Shaping a nanobody against small nuclear ribonucleoprotein G

Small nuclear ribonucleoprotein G is one of the eukaryotic Sm proteins, which form a ring around the small RNAs of the spliceosome. The site considered here consists mostly of beta strands and their connecting loops, with a mix of hydrophobic, polar and charged side chains.

The target sequence: MSKSGQPPDLKKYMDLKLMIKLNANRVVVGVLRGFDQFMNLVLDNTMEISGNERTEIGMVVIRGNSVAMIEALEPVAPRAQ

The binder is a nanobody, and it starts as: QVQLVESGGGLVQPGGSLRLSCAASGFTISDDILTWVRQAPGKGPEWIATILSGSTTVYADSTKGRFTISRDNAKNTLYLQMTSLKPEDTALYYCARNDENQSVSKFYDYRGPGTQVTVSS

In silico complex, binder last:
């Protein structure tokens, strides 16, 4: 996450299923519905993954300071024709 | 002391419009993540819309296109503009502040008592 430079452009990930790795080895999977310049995220249909356990946690806000990695689990769509 | 107080609810006909207000005290809303939630009788809470830092807004599919979340930082007040109201929108509406100390915040550390919206003839 950029603290002193430009934030990552998350527009390409909108409405895609993402894996978000957080601090303390927490992992959530959900659909990106929004974000701001501080990498705060709103996810829908979110599942927290802990080892072999998966817990549905619904619509959540993810604090940008806790985000370690973001990975798309669906192809990032090319721009419309 | 943190307080959120909603107002603007009432009885409205289907197809009508209503603007809800959420007055905040004890904190400054400009930097917080704030959320509107509704709860109908016999149902669990339903997320409606969230405003993130700055002006970024996010909406649940059920209300996207009909409801608009906004805030007025000078008045320390959050708004929900509702249009094209349906009987299914009947619920207690409340605003909530997401816990800034949690990496993943499902909902609401602080909430107001809510304002009733009833959509009926």
């Amino acid at each position: 996450m950029s603290k002193s430079g430009q934030p990552p452009d998350l527009k390409k990930y909108m409405d895609l299923k993402l894996m978000i790795k957080l601090n303390a080895n927490r992992v959530v999977v959900g659909v990106l519905r929004g974000f701001d310049q501080f990498m705060n995220l709103v996810l829908d249909n979110t599942m927290e993954i802990s080892g072999n356990e998966r817990t549905e946690i619904g619509m959540v806000v993810i604090r940008g300071n806790s985000v370690a990695m973001i990975e798309a689990l669906e192809p990032v769509a090319p721009r419309a024709q | 002391q943190v307080q959120l107080v909603e107002s603007g609810g009432g009885l409205v006909q289907p197809g009508g419009s209503l603007r809800l207000s959420c007055a905040a005290s004890g904190f400054t809303i400009s930097d917080d993540i704030l959320t509107w939630v509704r709860q109908a009788p016999g149902k669990g809470p339903e997320w409606i819309a969230t405003i993130l830092s700055g002006s970024t807004t996010v909406y649940a599919d059920s209300t996207k296109g009909r409801f608009t979340i906004s805030r007025d930082n000078a008045k320390n007040t959050l708004y929900l503009q509702m249009t094209s109201l349906k009987p299914e929108d009947t619920a207690l509406y409340y605003c909530a502040r997401n816990d800034e100390n949690q990496s993943v915040s499902k909902f609401y550390d602080y909430r107001g008592p809510g304002t009733q919206v009833t959509v009926s003839s």

Residues are numbered sequentially along each chain, not by an antibody scheme. All structures and outcomes here come from computation, not from experiment. Each step modifies the best design so far, the current lead, and its substitutions carry forward only if they improve on it.

The first step makes S105T and K106R in the binder's CDR3 loop. S105 pairs backbone to backbone with target V61, and K106 rests on target I57. With both included, the binder is predicted to track the current lead closely. The new residues keep those contacts, probably because the changes are conservative, although binder I33 and N98 lose touch with target R63.

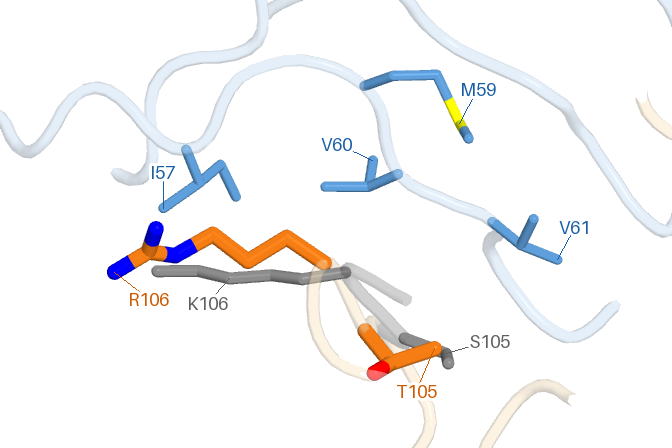
S105T and K106R beside target I57, M59, V60 and V61, with old side chains in gray, new ones in orange and target residues in blue. The close-ups each come from a single predicted structure, whose polar contacts are dashed; some don't hold up in repeat predictions, and the text doesn't count them.

Next come S103Q and S105M. Binder S103 hydrogen-bonds to target S66 and pairs with the backbone of R63, as S105 does with V61. The pair is worth a look because it leaves predicted binding about where it was. Both backbone pairings survive, and Q103 reaches target L22, N23 and R26, but contacts lost by binder I33 and N98 may offset the gains.

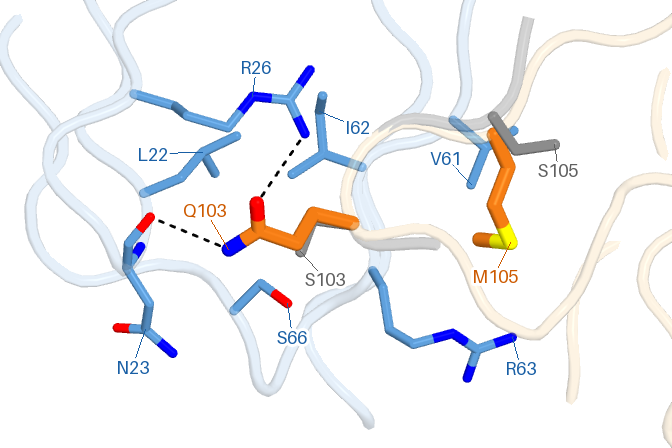
S103Q and S105M with target L22, N23, R26, V61, R63 and S66.

G54E adds a side chain in CDR2, where the glycine has no steady target contact. In summary, the prediction is a neutral change. E54 hydrogen-bonds to target Q37, but such a bond may be worth little more than the bonds to water it replaces.

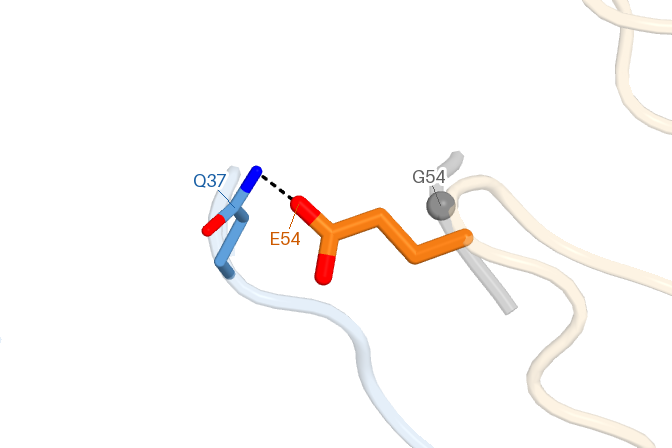
G54E beside target Q37.

S53V alters the neighboring serine, which lies against target F38 and bonds through its backbone to D36. The variant is predicted to bind about as well as the current lead. Valine keeps both interactions, presumably because neither needs a hydroxyl.

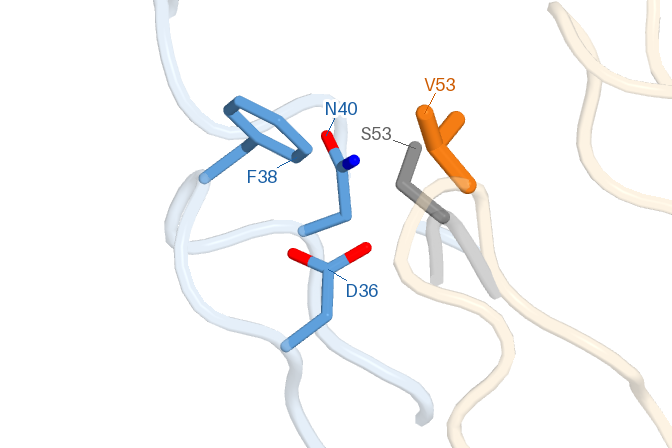
S53V with target D36, F38 and N40.

G54E returns alongside N98H. While G54 has no steady partner, N98 in CDR3 touches target V61 and bonds through its backbone to R63. The computed call is better, and both substitutions enter the current lead. E54 meets target Q37, and H98 keeps the asparagine's contacts while reaching target M59. Since G54E alone was neutral, the histidine seems to matter, by itself or with E54, perhaps because its ring covers more hydrophobic surface.

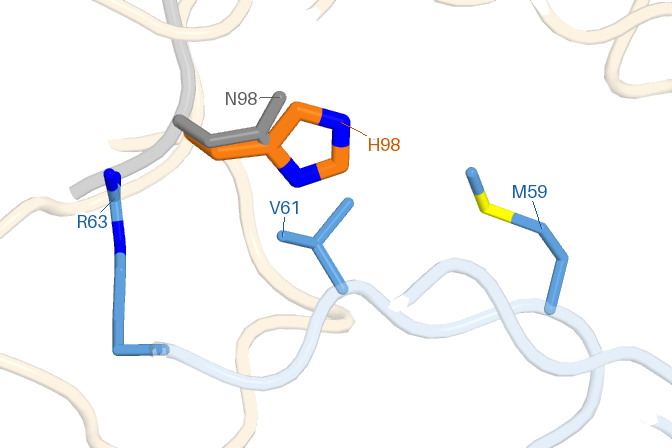
N98H with target M59, V61 and R63.

K106I replaces the lysine lying on target I57. With it in place, the binder is expected to stay level with the current lead. Isoleucine touches target V60 as well as I57, so extra hydrophobic contact here seems to buy little.

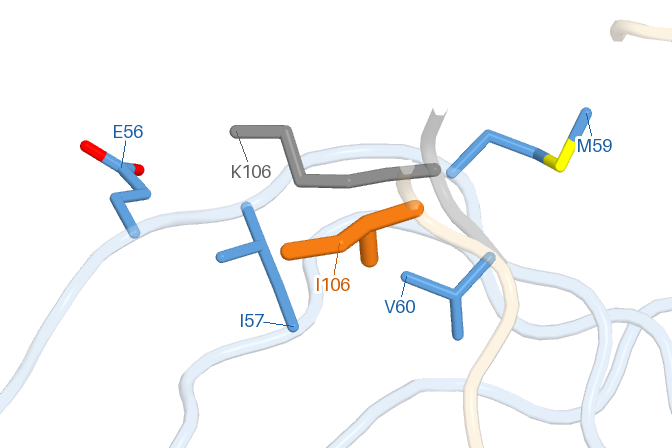
K106I with target E56, I57, M59 and V60.

S53V is now paired with E100R. In the current lead, S53 touches target F38 and bonds to D36 through both backbone and side chain, while E100 only grazes target R63. The result deserves a look because predicted binding hardly moves. V53 loosens to glancing contact and R100 stays marginal, so the contacts do not explain why nothing is lost overall.

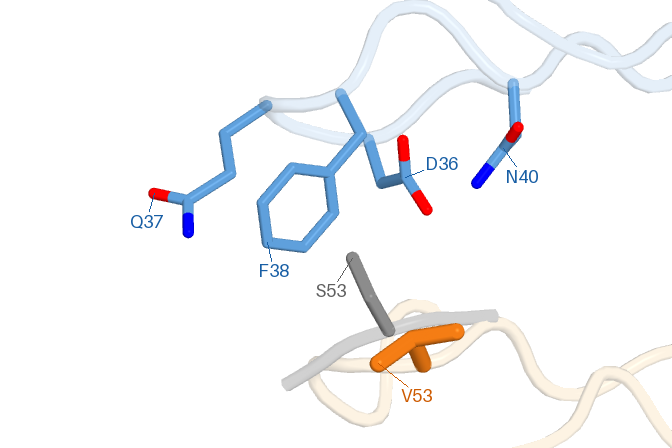
S53V with target D36, Q37, F38 and N40.

V58N changes a CDR2 valine that sits against target R33, G34 and V42. The step amounts to a predicted setback. Of those partners, asparagine keeps only G34. A polar amide is probably a poor match for a patch formed by a valine and the nonpolar stem of an arginine.

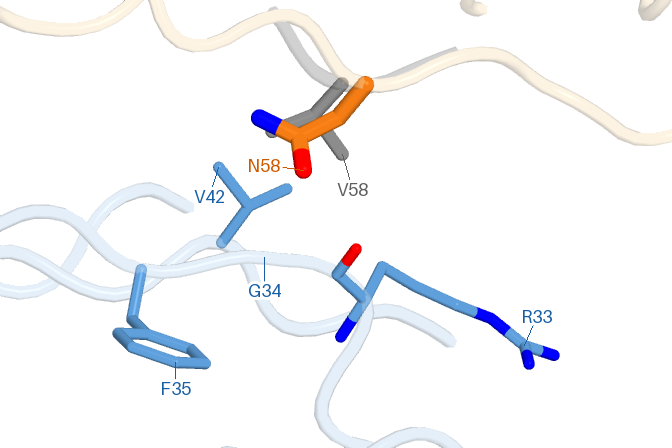
V58N with target R33, G34, F35 and V42.

I33F enlarges a CDR1 residue that contacts target N40, V61 and R63. The variant binds about as well in the model. Phenylalanine keeps the same partners, while other binder contacts come and go, including a lost bond from H98 to target R63. The ring seems to fit through small, offsetting adjustments.

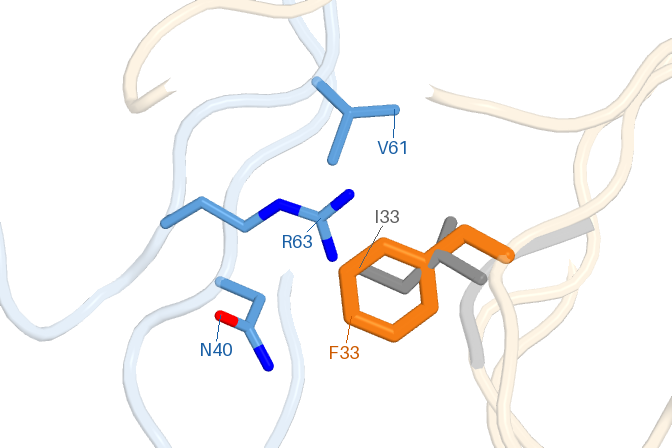
I33F with target N40, V61 and R63.

S53T revisits the serine that bonds to target D36 and touches F38. Here the predicted call is better, and T53 joins the current lead. The contacts are unchanged, so they offer no direct explanation. Valine has a similar branched shape and gave no gain, which suggests that threonine helps by adding a methyl group while keeping the hydroxyl.

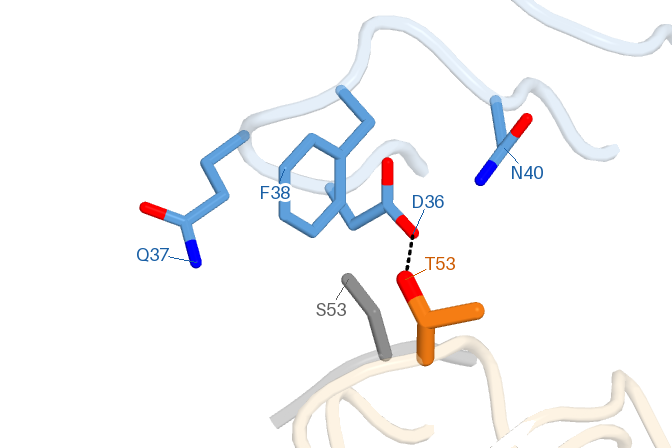
S53T with target D36, Q37, F38 and N40.

F107M and Y108D replace two aromatic residues in CDR3. F107 leans on target M59, and Y108 has no lasting target contact. As long as both are included, the binder is predicted to outbind the current lead, so they carry forward. M107 stays on target M59, D108 still has no steady partner, and binder D32 gains a salt bridge to target R63. The benefit may be indirect, through how the loops settle, and cannot be assigned to either substitution.

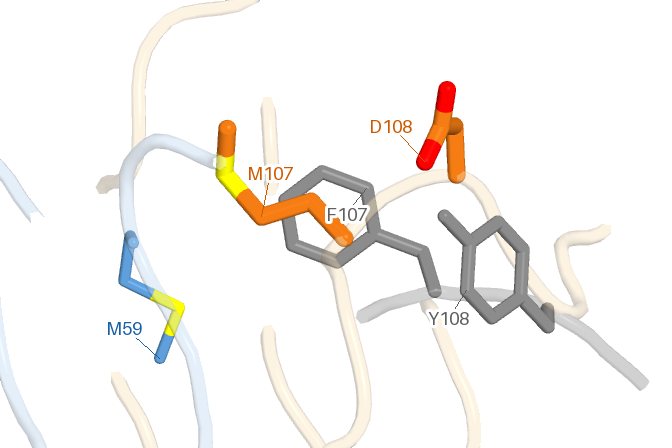
F107M and Y108D with target M59.

L52N and H98Q come next. L52 lies across target F35, D36 and V42, while H98 touches target V61 and bonds through its backbone to R63. The pair is instructive because it impairs predicted binding. N52 bonds to target D36 and touches F38 but leaves F35 and V42. Q98 lacks the backbone bond, and binder D32 loses its salt bridge. Both reduced hydrophobic packing and a looser hold on target R63 could contribute.

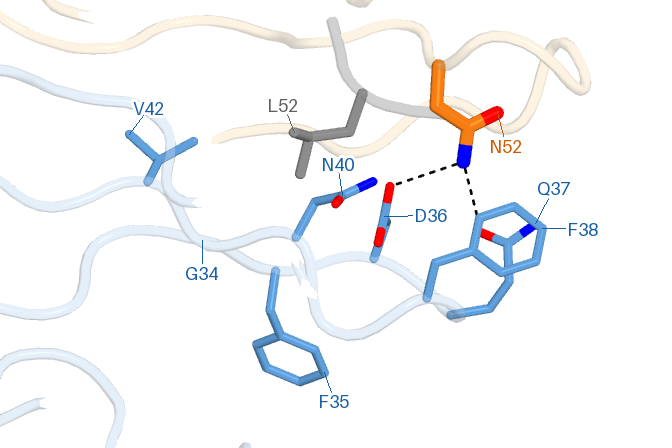
L52N with target F35, D36, F38 and V42.

H98E and S105K introduce opposite charges. H98 contacts target V61 and R63, and S105 pairs with the backbone of target V61. In sum, the prediction is a large setback. E98 still touches V61 but loses its bond to R63, K105 only brushes the target, and binder S103 lets go of target R63 and S66. The likely cost is the undoing of CDR3's backbone pairing, though either substitution could be responsible.

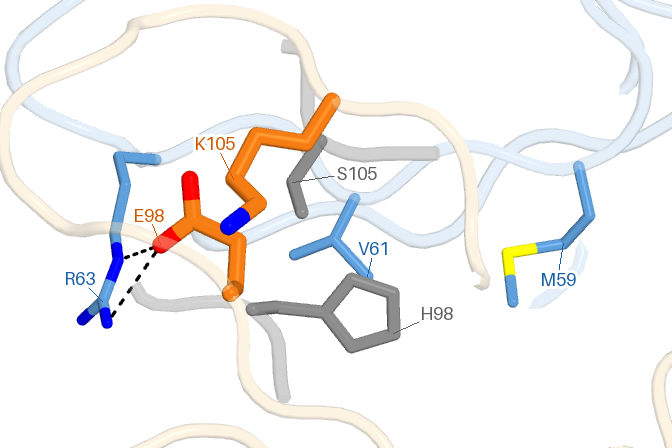
H98E and S105K with target M59, V61 and R63.

I33M and L52H alter the isoleucine on target N40, V61 and R63 and the leucine on target F35, D36 and V42. This variant is predicted to bind worse. M33 keeps its partners, whereas H52 trades the leucine's packing for hydrogen bonds to target D36 and N40. Binder D32 also loses its salt bridge, and T53 its backbone bond. The resemblance to L52N hints that position 52 prefers a hydrophobic residue, although neither step isolates it.

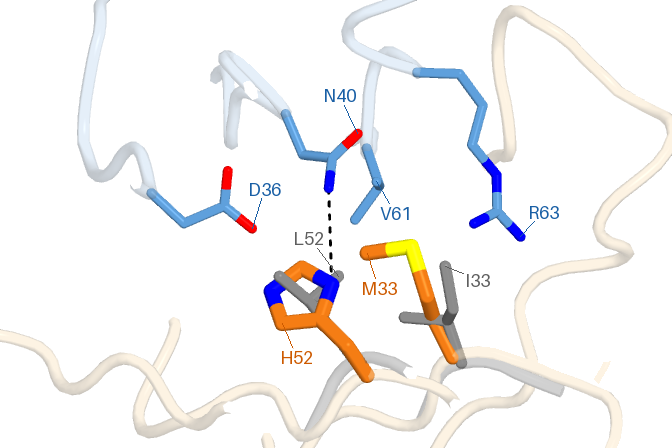
I33M and L52H with target D36, N40, V61 and R63, with the old binder laid onto the new pose.

D32G and D99L remove two negative charges from the binder. D32 forms the salt bridge to target R63, which D99 scarcely reaches. The computed call is far worse. Glycine makes no steady contact, L99 remains peripheral, and the binder shifts on the target, breaking the bonds from S103 to target R63 and S66. Losing the salt bridge is a plausible cause, but altered loop shape could matter too.

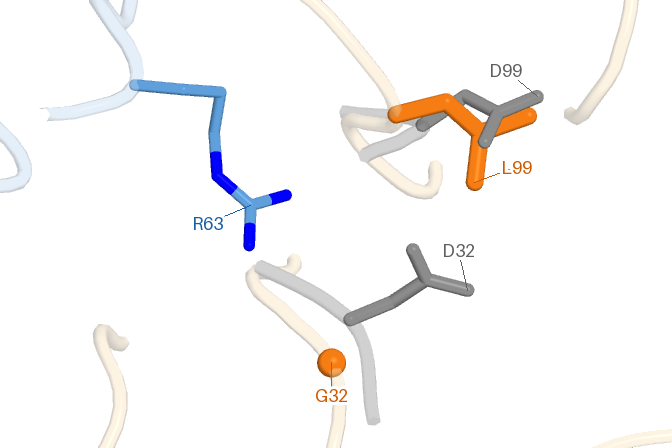
D32G and D99L with target R63.

T35M and V58F enlarge two binder residues. T35 just grazes target M59, and V58 sits on target R33, G34 and V42. With both included, the binder is expected to fall far short of the current lead. M35 now packs against target M59, and F58 reaches target M14 and F35 but leaves V42. Binder D32 and I33 lose target R63, suggesting that the added bulk disturbs the fit elsewhere.

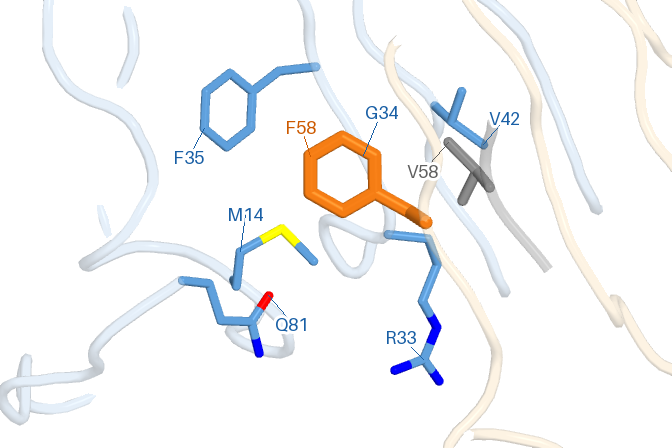
V58F with target M14, R33, G34, F35 and V42.

T35I and V58I change the same threonine near target M59 and the same valine on target R33, G34 and V42. They merit a look because they sharply impair predicted binding. I35 meets target M59 and I58 keeps the valine's partners, yet binder H98 loses its bond to target R63 and V104 leaves target I62. The contacts only partly explain so large a drop, but one or both positions may have little room to spare.

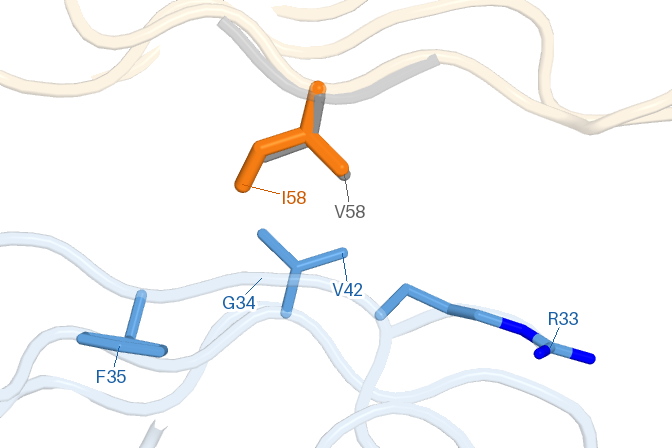
V58I with target R33, G34, F35 and V42.

The best design overall carries S53T, G54E, N98H, F107M and Y108D. It is predicted to bind far better than the starting nanobody, and its interface is modelled with confidence.

Its sequence is: QVQLVESGGGLVQPGGSLRLSCAASGFTISDDILTWVRQAPGKGPEWIATILTESTTVYADSTKGRFTISRDNAKNTLYLQMTSLKPEDTALYYCARHDENQSVSKMDDYRGPGTQVTVSS

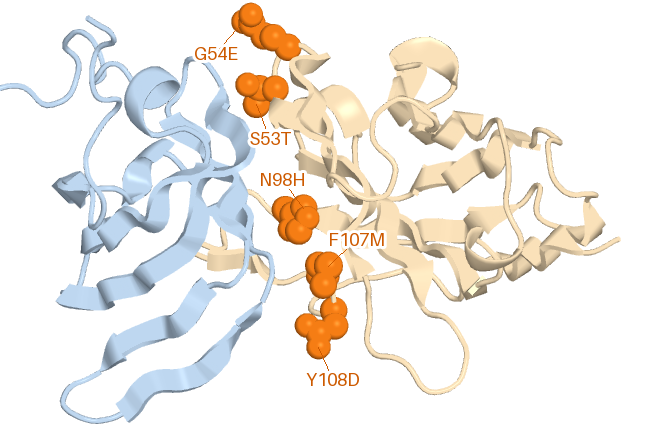
The final complex, with the target in pale blue, the binder in pale orange and the side chains that differ from the start as orange spheres.

The predictions favor a binder that pairs its CDR3 backbone, at positions 103 and 105, with target R63 and V61. Some uncharged replacements are tolerated there, whereas both variants that break part of this pairing fare far worse. Around target R63, they favor an aspartate at binder position 32, a hydrophobic residue at 33 and a histidine at 98, the last seen together with E54 beside target Q37. Binder W47 and M107 cover target M59, with M107 favored as a pair with D108.

In CDR2, the predictions favor leucine at 52 and a compact valine at 58 against target V42, plus threonine at 53 beside target D36 and F38. They argue against asparagine at 58 and, on the evidence of paired substitutions, against polar residues at 52, new charges at 98 and 105, removing the aspartates at 32 and 99, and enlarging 35 and 58 together. New contacts seem to help only when the backbone pairing, the hydrophobic packing and the hold on target R63 remain intact.